# Editing a nanobody against a Paenibacillus FeS cluster biogenesis domain-containing protein

Target sequence: MQITMTDGAVEQIKNKLPAGDGELKLAFDTEDCGCAVTGVPTLWITDRPNKQDVRAEGTPIPVWYDKHHELYFEDRMTLDYEPSRGDFVLKSRGQIYNAKMRLVDKRQQH

Starting nanobody: QVQLVESGGGLVQAEGSLRLSCLVSGDTFSSSDLGWYRQAPGKQREFVARIYSDGSTAYADSVRGRFTISKDNSKKTLYLQMGSLQPEDTAVYYCRLVSYREYWGQGTQVTVSS

Modelled complex:
Amino acid sequence: MQITMTDGAVEQIKNKLPAGDGELKLAFDTEDCGCAVTGVPTLWITDRPNKQDVRAEGTPIPVWYDKHHELYFEDRMTLDYEPSRGDFVLKSRGQIYNAKMRLVDKRQQH
Amino acid sequence: QVQLVESGGGLVQAEGSLRLSCLVSGDTFSSSDLGWYRQAPGKQREFVARIYSDGSTAYADSVRGRFTISKDNSKKTLYLQMGSLQPEDTAVYYCRLVSYREYWGQGTQVTVSS
């Protein structure tokens, strides 16, 4: 699975991770809701990748995703950032997966 | 197959310096994300420094200005230059590589005496 990050997305992610501590994960948010068909793609900051996580290709900052969620996504996507709204945008050539994607910090403090 | 071997640890007095090395076996070094982590006895492993595949770097606040991460692609070696060392820097230091998956070295001990 290949993800192209725009320069604006890279810059915004580095601003949210100024210390570089943490891992980016493209999640399909069915893991918390118990409803497998209503999930949405979200961008999480986590402490560490899970055993089933693999890195997306083409990202200057590593983006992890659960290998089992690969079937929910196209093989080639773009992660963009819309600074006027403060939202990330996950899209492909033919569709928008999430136009108002937040970066959610899921890390457990100590 | 990717393997990481840390070296350069040891005993040093406070305010001293050390340079850690991590030799990587594999073809993915230059395109990979690389980092240093450390674990003191009784504590969780913590982030120290990171160098992204685009060459930009990030540091934990506790080491910013004292430590410098760098790499040499031709030698497939990641470095951590540690200066102004303090006793709280005492830990096992681990090298990390991220390509398709993450890989860890076995660690090298750094001990800073007062």
């Amino acid at each position: 699975m290949q993800i192209t990050m725009t320069d604006g997305a890279v810059e915004q992610i580095k601003n949210k991770l100024p210390a570089g501590d943490g891992e980016l994960k493209l999640a399909f948010d069915t893991e918390d809701c118990g409803c497998a068909v209503t999930g949405v793609p979200t961008l999480w900051i986590t402490d560490r990748p899970n055993k089933q996580d693999v890195r997306a290709e083409g990202t200057p900052i590593p983006v992890w995703y659960d290998k089992h969620h690969e079937l929910y996504f196209e093989d080639r996507m773009t992660l963009d950032y819309e600074p006027s709204r403060g939202d990330f945008v996950l899209k492909s050539r033919g569709q928008i997966y999430n136009a108002k994607m937040r970066l959610v910090d899921k890390r457990q403090q100590h | 197959q990717v393997q990481l071997v840390e070296s350069g640890g040891g005993l040093v007095q406070a305010e001293g310096s050390l340079r850690l090395s991590c030799l990587v076996s594999g073809d993915t070094f230059s395109s990979s994300d690389l980092g240093w982590y450390r674990q003191a006895p009784g504590k969780q492993r913590e982030f120290v420094a990171r160098i992204y595949s685009d060459g930009s770097t990030a540091y934990a606040d506790s080491v910013r200005g004292r430590f410098t991460i760098s790499k040499d692609n031709s030698k497939k070696t990641l470095y951590l230059q540690m200066g102004s060392l303090q006793p709280e820097d005492t830990a096992v230091y681990y090298c990390r590589l991220v390509s398709y998956r993450e890989y860890w070295g076995q660690g090298t001990q750094v001990t800073v005496s007062s």

Residues are numbered sequentially along each chain. The target's site comprises strand residues Glu23, Asp53 to Arg55 and Trp64, helical Lys14 and Lys67, and loop residues including Ala19, Gly20, Pro49, Lys51 and Thr59 to Pro62. The starting nanobody meets it through all three CDR loops and some framework. All structures and outcomes here are model predictions, untested by experiment. Each trial modifies the best design so far, called the template, and is compared with it.

## Trial 1: L34M and S56D

Together, L34M in CDR1 and S56D in CDR2 are predicted to stabilize the complex. Binder Ser56 hydrogen bonds to target Lys14, whereas Asp56 lies against that lysine and forms a salt bridge. Position 34 makes no lasting target contact as either residue. The new charge pair is the likelier cause, although it is not tested alone. Both edits enter the template.

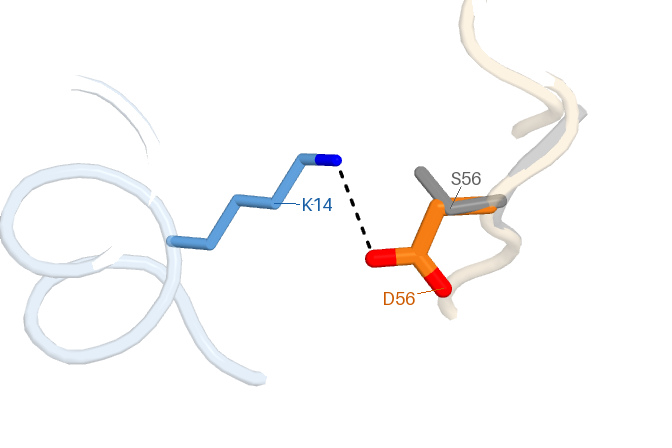
S56D beside target Lys14, with the old side chain gray, the new one orange and target residues blue. These views use one predicted model apiece and draw its polar contacts as dashes; the text follows the consensus of the predictions, so the two can differ.

## Trial 2: D33S, R50H and V98I

With D33S in CDR1, R50H in CDR2 and V98I in CDR3, the modelled interface improves. Ser33 keeps the aspartate's contact with target Pro62. His50 trades arginine's hydrogen bonds to the backbone of target Gly20 and Gly22 for packing against Ala19. Ile98 retains valine's contacts with target Pro62 and Trp64 and its backbone hydrogen bond to Arg55, and now also rests against that arginine. Binder Ser31 gains a backbone hydrogen bond to Arg55, though some packing is lost elsewhere and binder Glu102 approaches the like-charged target Glu23. Closer packing may explain the gain, but credit cannot be divided. All three edits are carried forward.

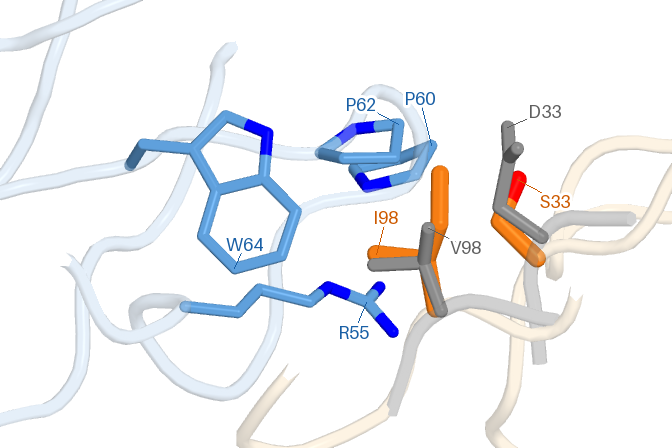
V98I and D33S with target Arg55, Pro60, Pro62 and Trp64.

## Trial 3: S32D

The CDR1 edit S32D leaves predicted stability about the same. Serine and aspartate both merely graze target Arg55, so the added charge finds no salt bridge, and binder Ile98 loses its backbone hydrogen bond to that residue. The template keeps Ser32.

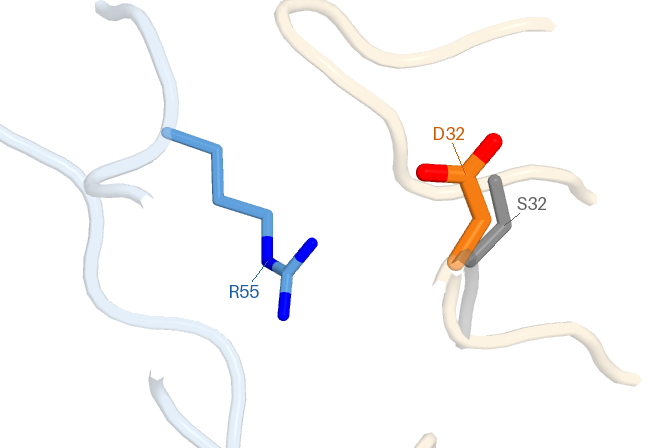
S32D near target Arg55.

## Trial 4: S32L and D56F

Combining S32L in CDR1 with D56F in CDR2 is expected to hurt greatly. Leu32 loses serine's slight contact with target Arg55, and Phe56 gives up the salt bridge to Lys14, with neither finding a steady partner. Binder Ser31 and Ile98 also lose their hydrogen bonds to Arg55, and His50 leaves target Ala19. These widespread losses suggest a shifted fit, and the pair is dropped.

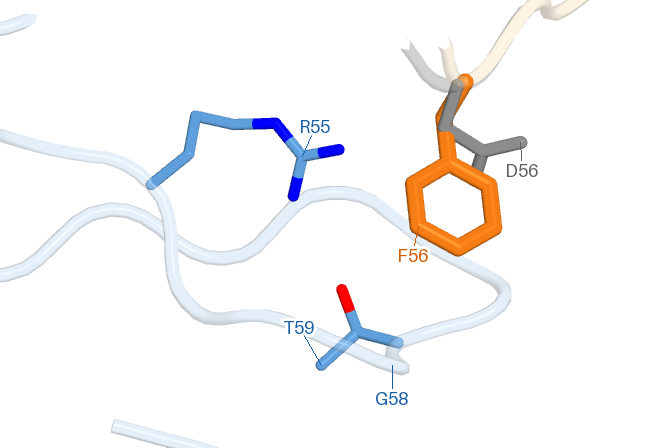
D56F with target Arg55, Gly58 and Thr59, the old binder laid onto the new pose.

## Trial 5: S33F and R101W

A nanobody with S33F in CDR1 and R101W in CDR3 is much less likely to bind, by the model. Phe33 still touches target Pro62. Trp101 keeps the contact with target Val54 and reaches Lys67, but loses arginine's hydrogen bond to the Lys51 backbone. Binder Tyr100 loses a hydrogen bond to Lys67, and binder Arg96 comes near target Arg48, another positive charge. Aromatic bulk apparently cannot replace the polar contacts, and neither edit is kept.

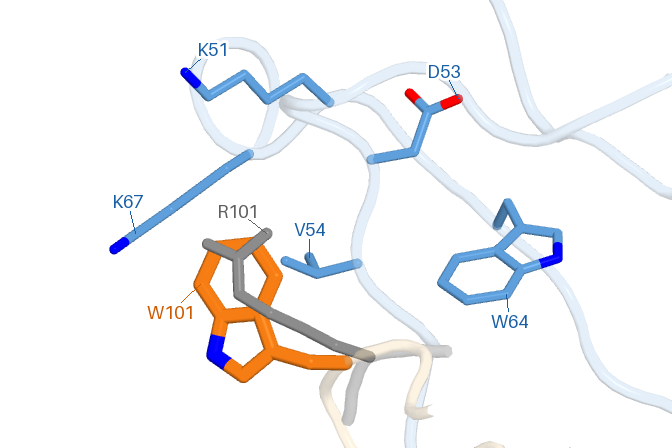
R101W among target Lys51, Asp53, Val54, Trp64 and Lys67.

## Trial 6: Y52M and S99F

Y52M in CDR2 and S99F in CDR3 are predicted to destabilize the complex severely. In the template, Tyr52 lies against target Lys14 and Ile61, while Ser99 only brushes Arg55. The model cannot place the variant reliably, so its contacts are unknown. Losing the ring or crowding position 99 could each be responsible. The template stands.

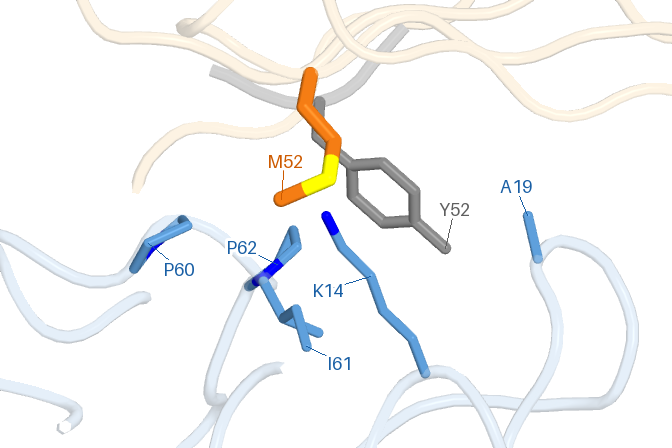
Y52M with target Lys14, Ala19 and Pro60 to Pro62, the variant laid onto the template's pose.

## Trial 7: S31G, R96H and R101K

The modelled interface deteriorates sharply with S31G in CDR1 and R96H and R101K in CDR3, and no dependable pose remains. The template's Ser31 bonds through its backbone to target Arg55, Arg96 forms a salt bridge with Glu23, and Arg101 contacts Lys51 and Val54. Histidine is shorter and mostly neutral, while lysine keeps the charge without arginine's hydrogen-bonding geometry. Any of the three edits may contribute, and all are discarded.

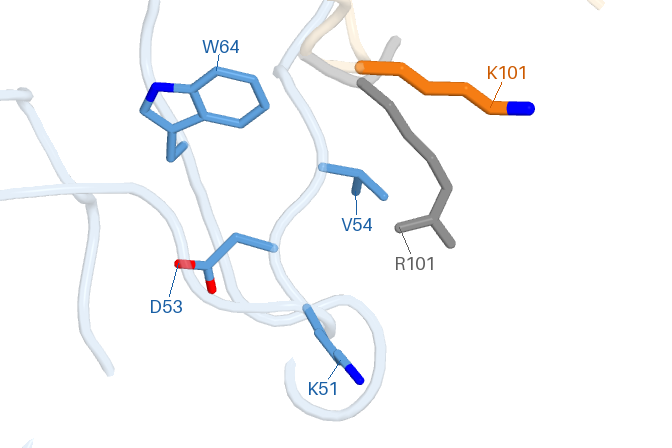
R101K with target Lys51, Asp53, Val54 and Trp64, the variant laid onto the template's pose.

## Trial 8: D54N and R101Y

D54N in CDR2 with R101Y in CDR3 is expected to hurt badly, leaving the binder's placement uncertain. Binder Asp54 normally pairs with target Lys14 and touches Pro60, and asparagine has its shape but not its charge. Tyrosine may also be unable to reproduce Arg101's bond to the target's Lys51 backbone. Neither edit is retained.

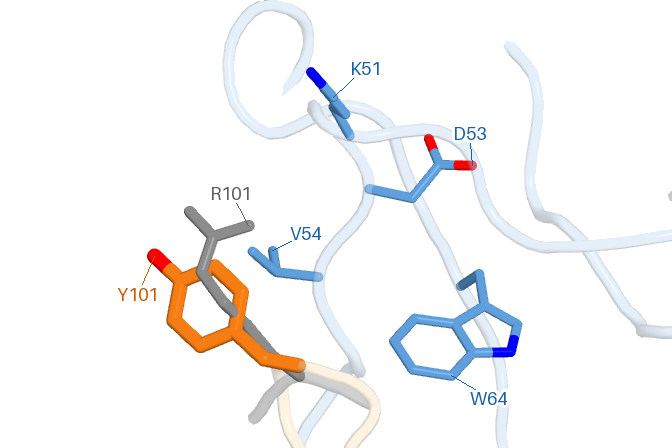
R101Y with target Lys51, Asp53, Val54 and Trp64, the variant laid onto the template's pose.

## Trial 9: Y52W and D56L

By the model, the CDR2 edits Y52W and D56L make binding far less likely. No convincing arrangement emerges. Both original residues meet target Lys14, Tyr52 by packing and Asp56 by a salt bridge. Leucine cannot pair with that charge, and tryptophan may fit poorly beside target Ile61. The template is unchanged.

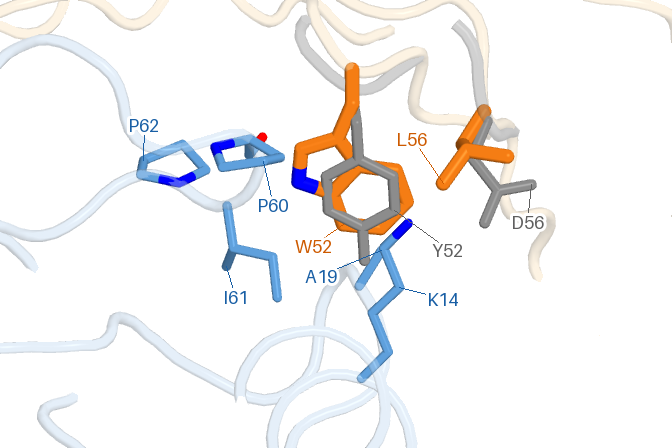
Y52W and D56L with target Lys14, Ala19 and Pro60 to Pro62, the variant laid onto the template's pose.

## Trial 10: S31D

On its own, S31D in CDR1 is predicted to stabilize the complex. Aspartate makes the same backbone hydrogen bond to target Arg55 as serine, so the contacts do not explain the gain. Longer-range attraction to the arginine is one possibility. Asp31 joins the template.

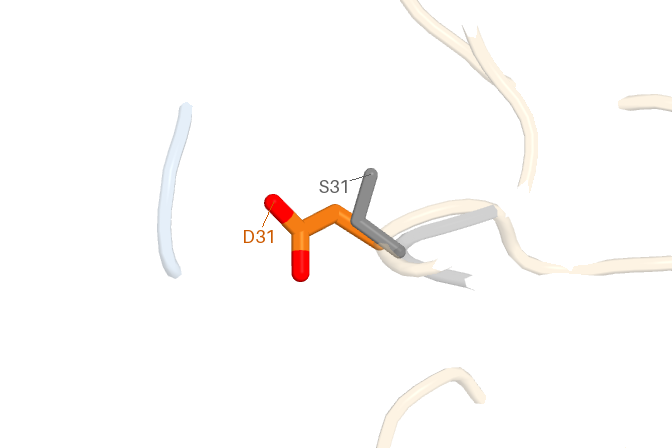
S31D, with no target residue close enough to be drawn.

## Trial 11: H50Y and E102P

Under H50Y in CDR2 and E102P in CDR3, the modelled interface deteriorates greatly. Tyr50 still meets target Ala19. Pro102 removes the like-charge encounter with target Glu23 and stays against Trp64, but loses Pro49. Binder Asp31 and Ile98 both lose their hydrogen bonds to target Arg55, perhaps because proline distorts CDR3 or tyrosine displaces the binder. The pair is set aside.

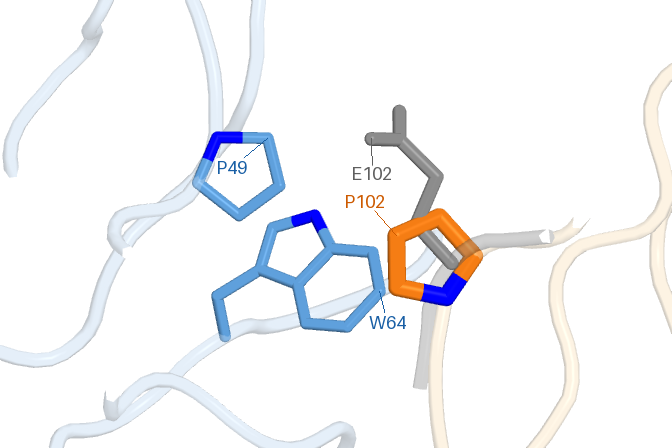
E102P beside target Pro49 and Trp64.

## Trial 12: R96Y

The CDR3 edit R96Y is predicted to destabilize the complex strongly, and the model finds no trustworthy pose. Tyrosine cannot form arginine's salt bridge with target Glu23. This single edit shows that the position matters, probably through that charge pair. Arg96 stays.

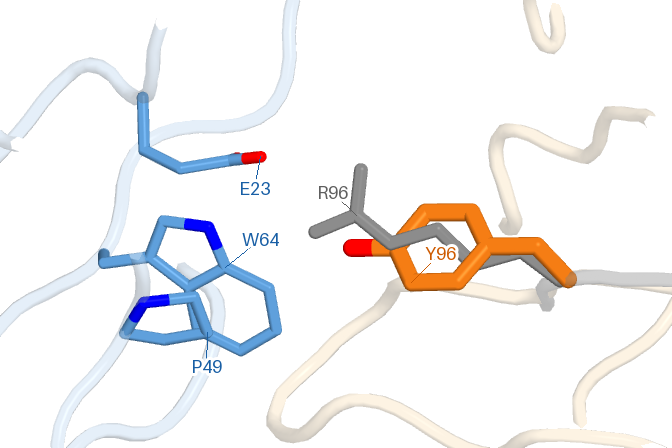
R96Y with target Glu23, Pro49 and Trp64, the variant laid onto the template's pose.

## Trial 13: Y52L, S53Y and D54L

Rewriting CDR2 with Y52L, S53Y and D54L is expected to hurt severely. The edits remove the ring lying against target Lys14 and Ile61, the serine that hydrogen bonds to the Thr59 backbone, and a salt bridge to Lys14. The variant has no well-defined pose, so these losses cannot be weighed separately. None of the edits is adopted.

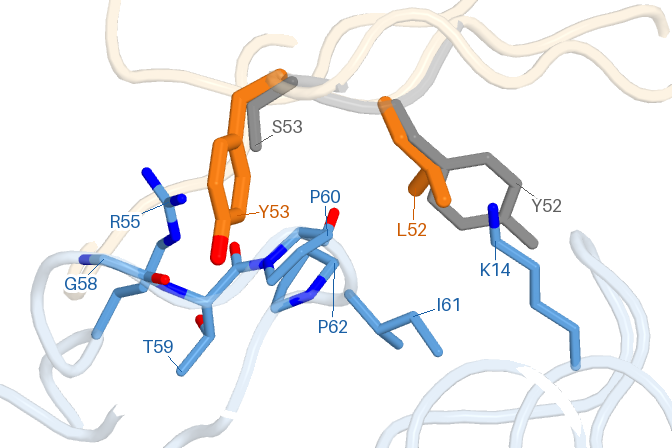
Y52L and S53Y with target Lys14, Arg55 and Gly58 to Pro62, the variant laid onto the template's pose.

## Trial 14: S33P

S33P in CDR1 makes the nanobody less likely to bind, by the model. Proline keeps serine's contact with target Pro62 and adds one with Arg55, while binder Glu102 is no longer near target Glu23. These changes do not account for the decline, which may reflect proline's constraint on the backbone. The template keeps Ser33.

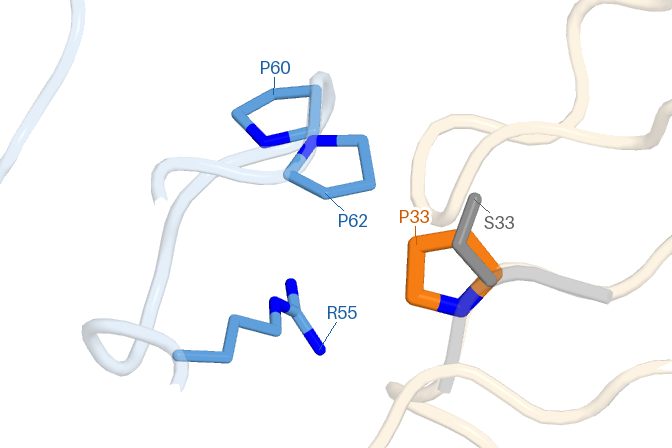
S33P with target Arg55, Pro60 and Pro62.

## Trial 15: Y52M, R101M and E102S

A large destabilization is predicted for Y52M in CDR2 with R101M and E102S in CDR3, and the docking becomes unreliable. Methionine offers neither Tyr52's ring against target Lys14 and Ile61 nor Arg101's hydrogen bond to Lys51. Serine removes a charge near target Glu23 but may be too short to cover Pro49 and Trp64. The template is retained.

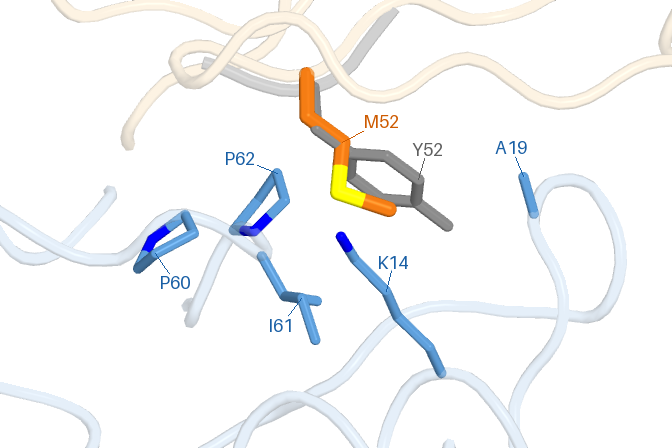
Y52M with target Lys14, Ala19 and Pro60 to Pro62, the variant laid onto the template's pose.

## Trial 16: D31T, S53T and Y100M

With D31T, S53T and Y100M, one in each CDR, the modelled interface deteriorates markedly. Thr31 and Met100 preserve the backbone hydrogen bonds to target Arg55, but Met100 loses tyrosine's packing against Val54. At binder position 53, the hydrogen bond moves from the backbone of target Thr59 to that of Pro60. The bonds to Arg55 thus seem insufficient by themselves, and the edits are dropped.

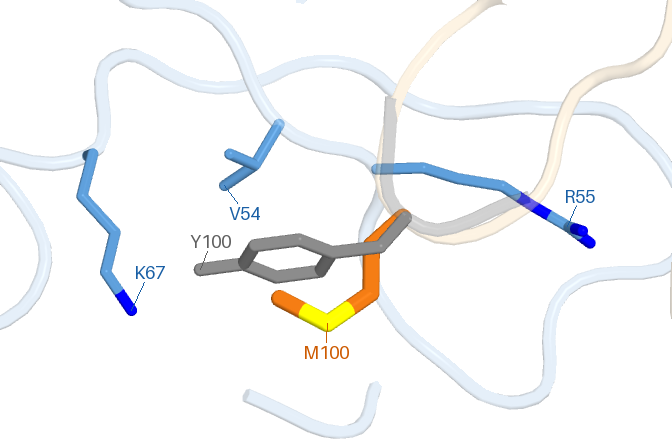
Y100M with target Val54, Arg55 and Lys67.

## Trial 17: D56E and R96Q

D56E in CDR2 and R96Q in CDR3 are together expected to hurt greatly, with no credible pose obtained. Glutamate lengthens the acid that pairs with target Lys14, while glutamine removes the charge that pairs with Glu23. Given trial 12, losing Arg96 is the likelier cause, although D56E is not tested alone. The template stands.

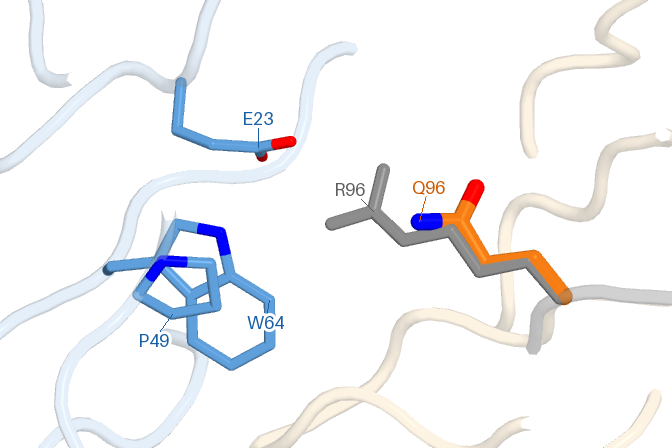
R96Q with target Glu23, Pro49 and Trp64, the variant laid onto the template's pose.

## What the predictions favor

The best design comes from trial 10 and carries S31D, D33S, L34M, R50H, S56D and V98I. Its interface is confidently modelled, and by the model it is far more likely to bind than the starting nanobody.

Final nanobody: QVQLVESGGGLVQAEGSLRLSCLVSGDTFSDSSMGWYRQAPGKQREFVAHIYSDGDTAYADSVRGRFTISKDNSKKTLYLQMGSLQPEDTAVYYCRLISYREYWGQGTQVTVSS

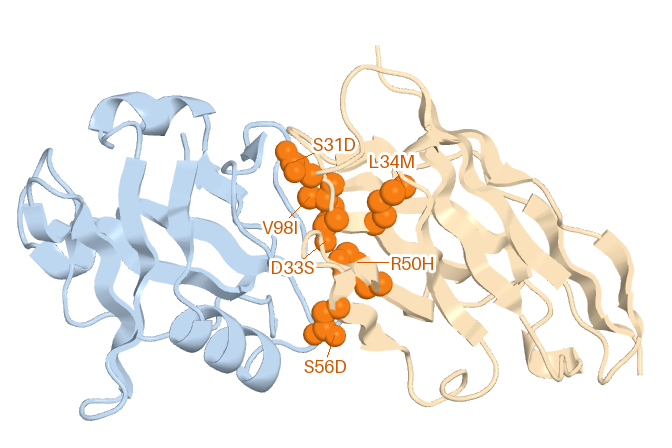
The final complex, with the target pale blue, the binder pale orange and side chains that differ from the start as orange spheres.

The predictions favor charge pairing at two places: binder Arg96 against target Glu23, and binder Asp54 and Asp56 against target Lys14. They also favor CDR3 running along the target's strand, with Ile98 against Arg55, Pro62 and Trp64, Tyr100 over Val54 and bonded backbone to backbone with Arg55, and Arg101 reaching the Lys51 backbone.

Elsewhere on the binder, the preferred residues are aspartate at 31, small serines at 33 and 53, histidine at 50 beside target Ala19, and tyrosine at 52 against target Lys14 and Ile61. Glu102 covers target Pro49 and Trp64 despite the nearby negative charge. Only the preferences at 31, 33 and 96 rest on single edits, so the others are more tentative.

The model disfavors losing Arg96, placing proline at 33 and, on the evidence of combined edits, exchanging the interface's charged and hydrogen-bonding side chains for hydrophobic or aromatic ones.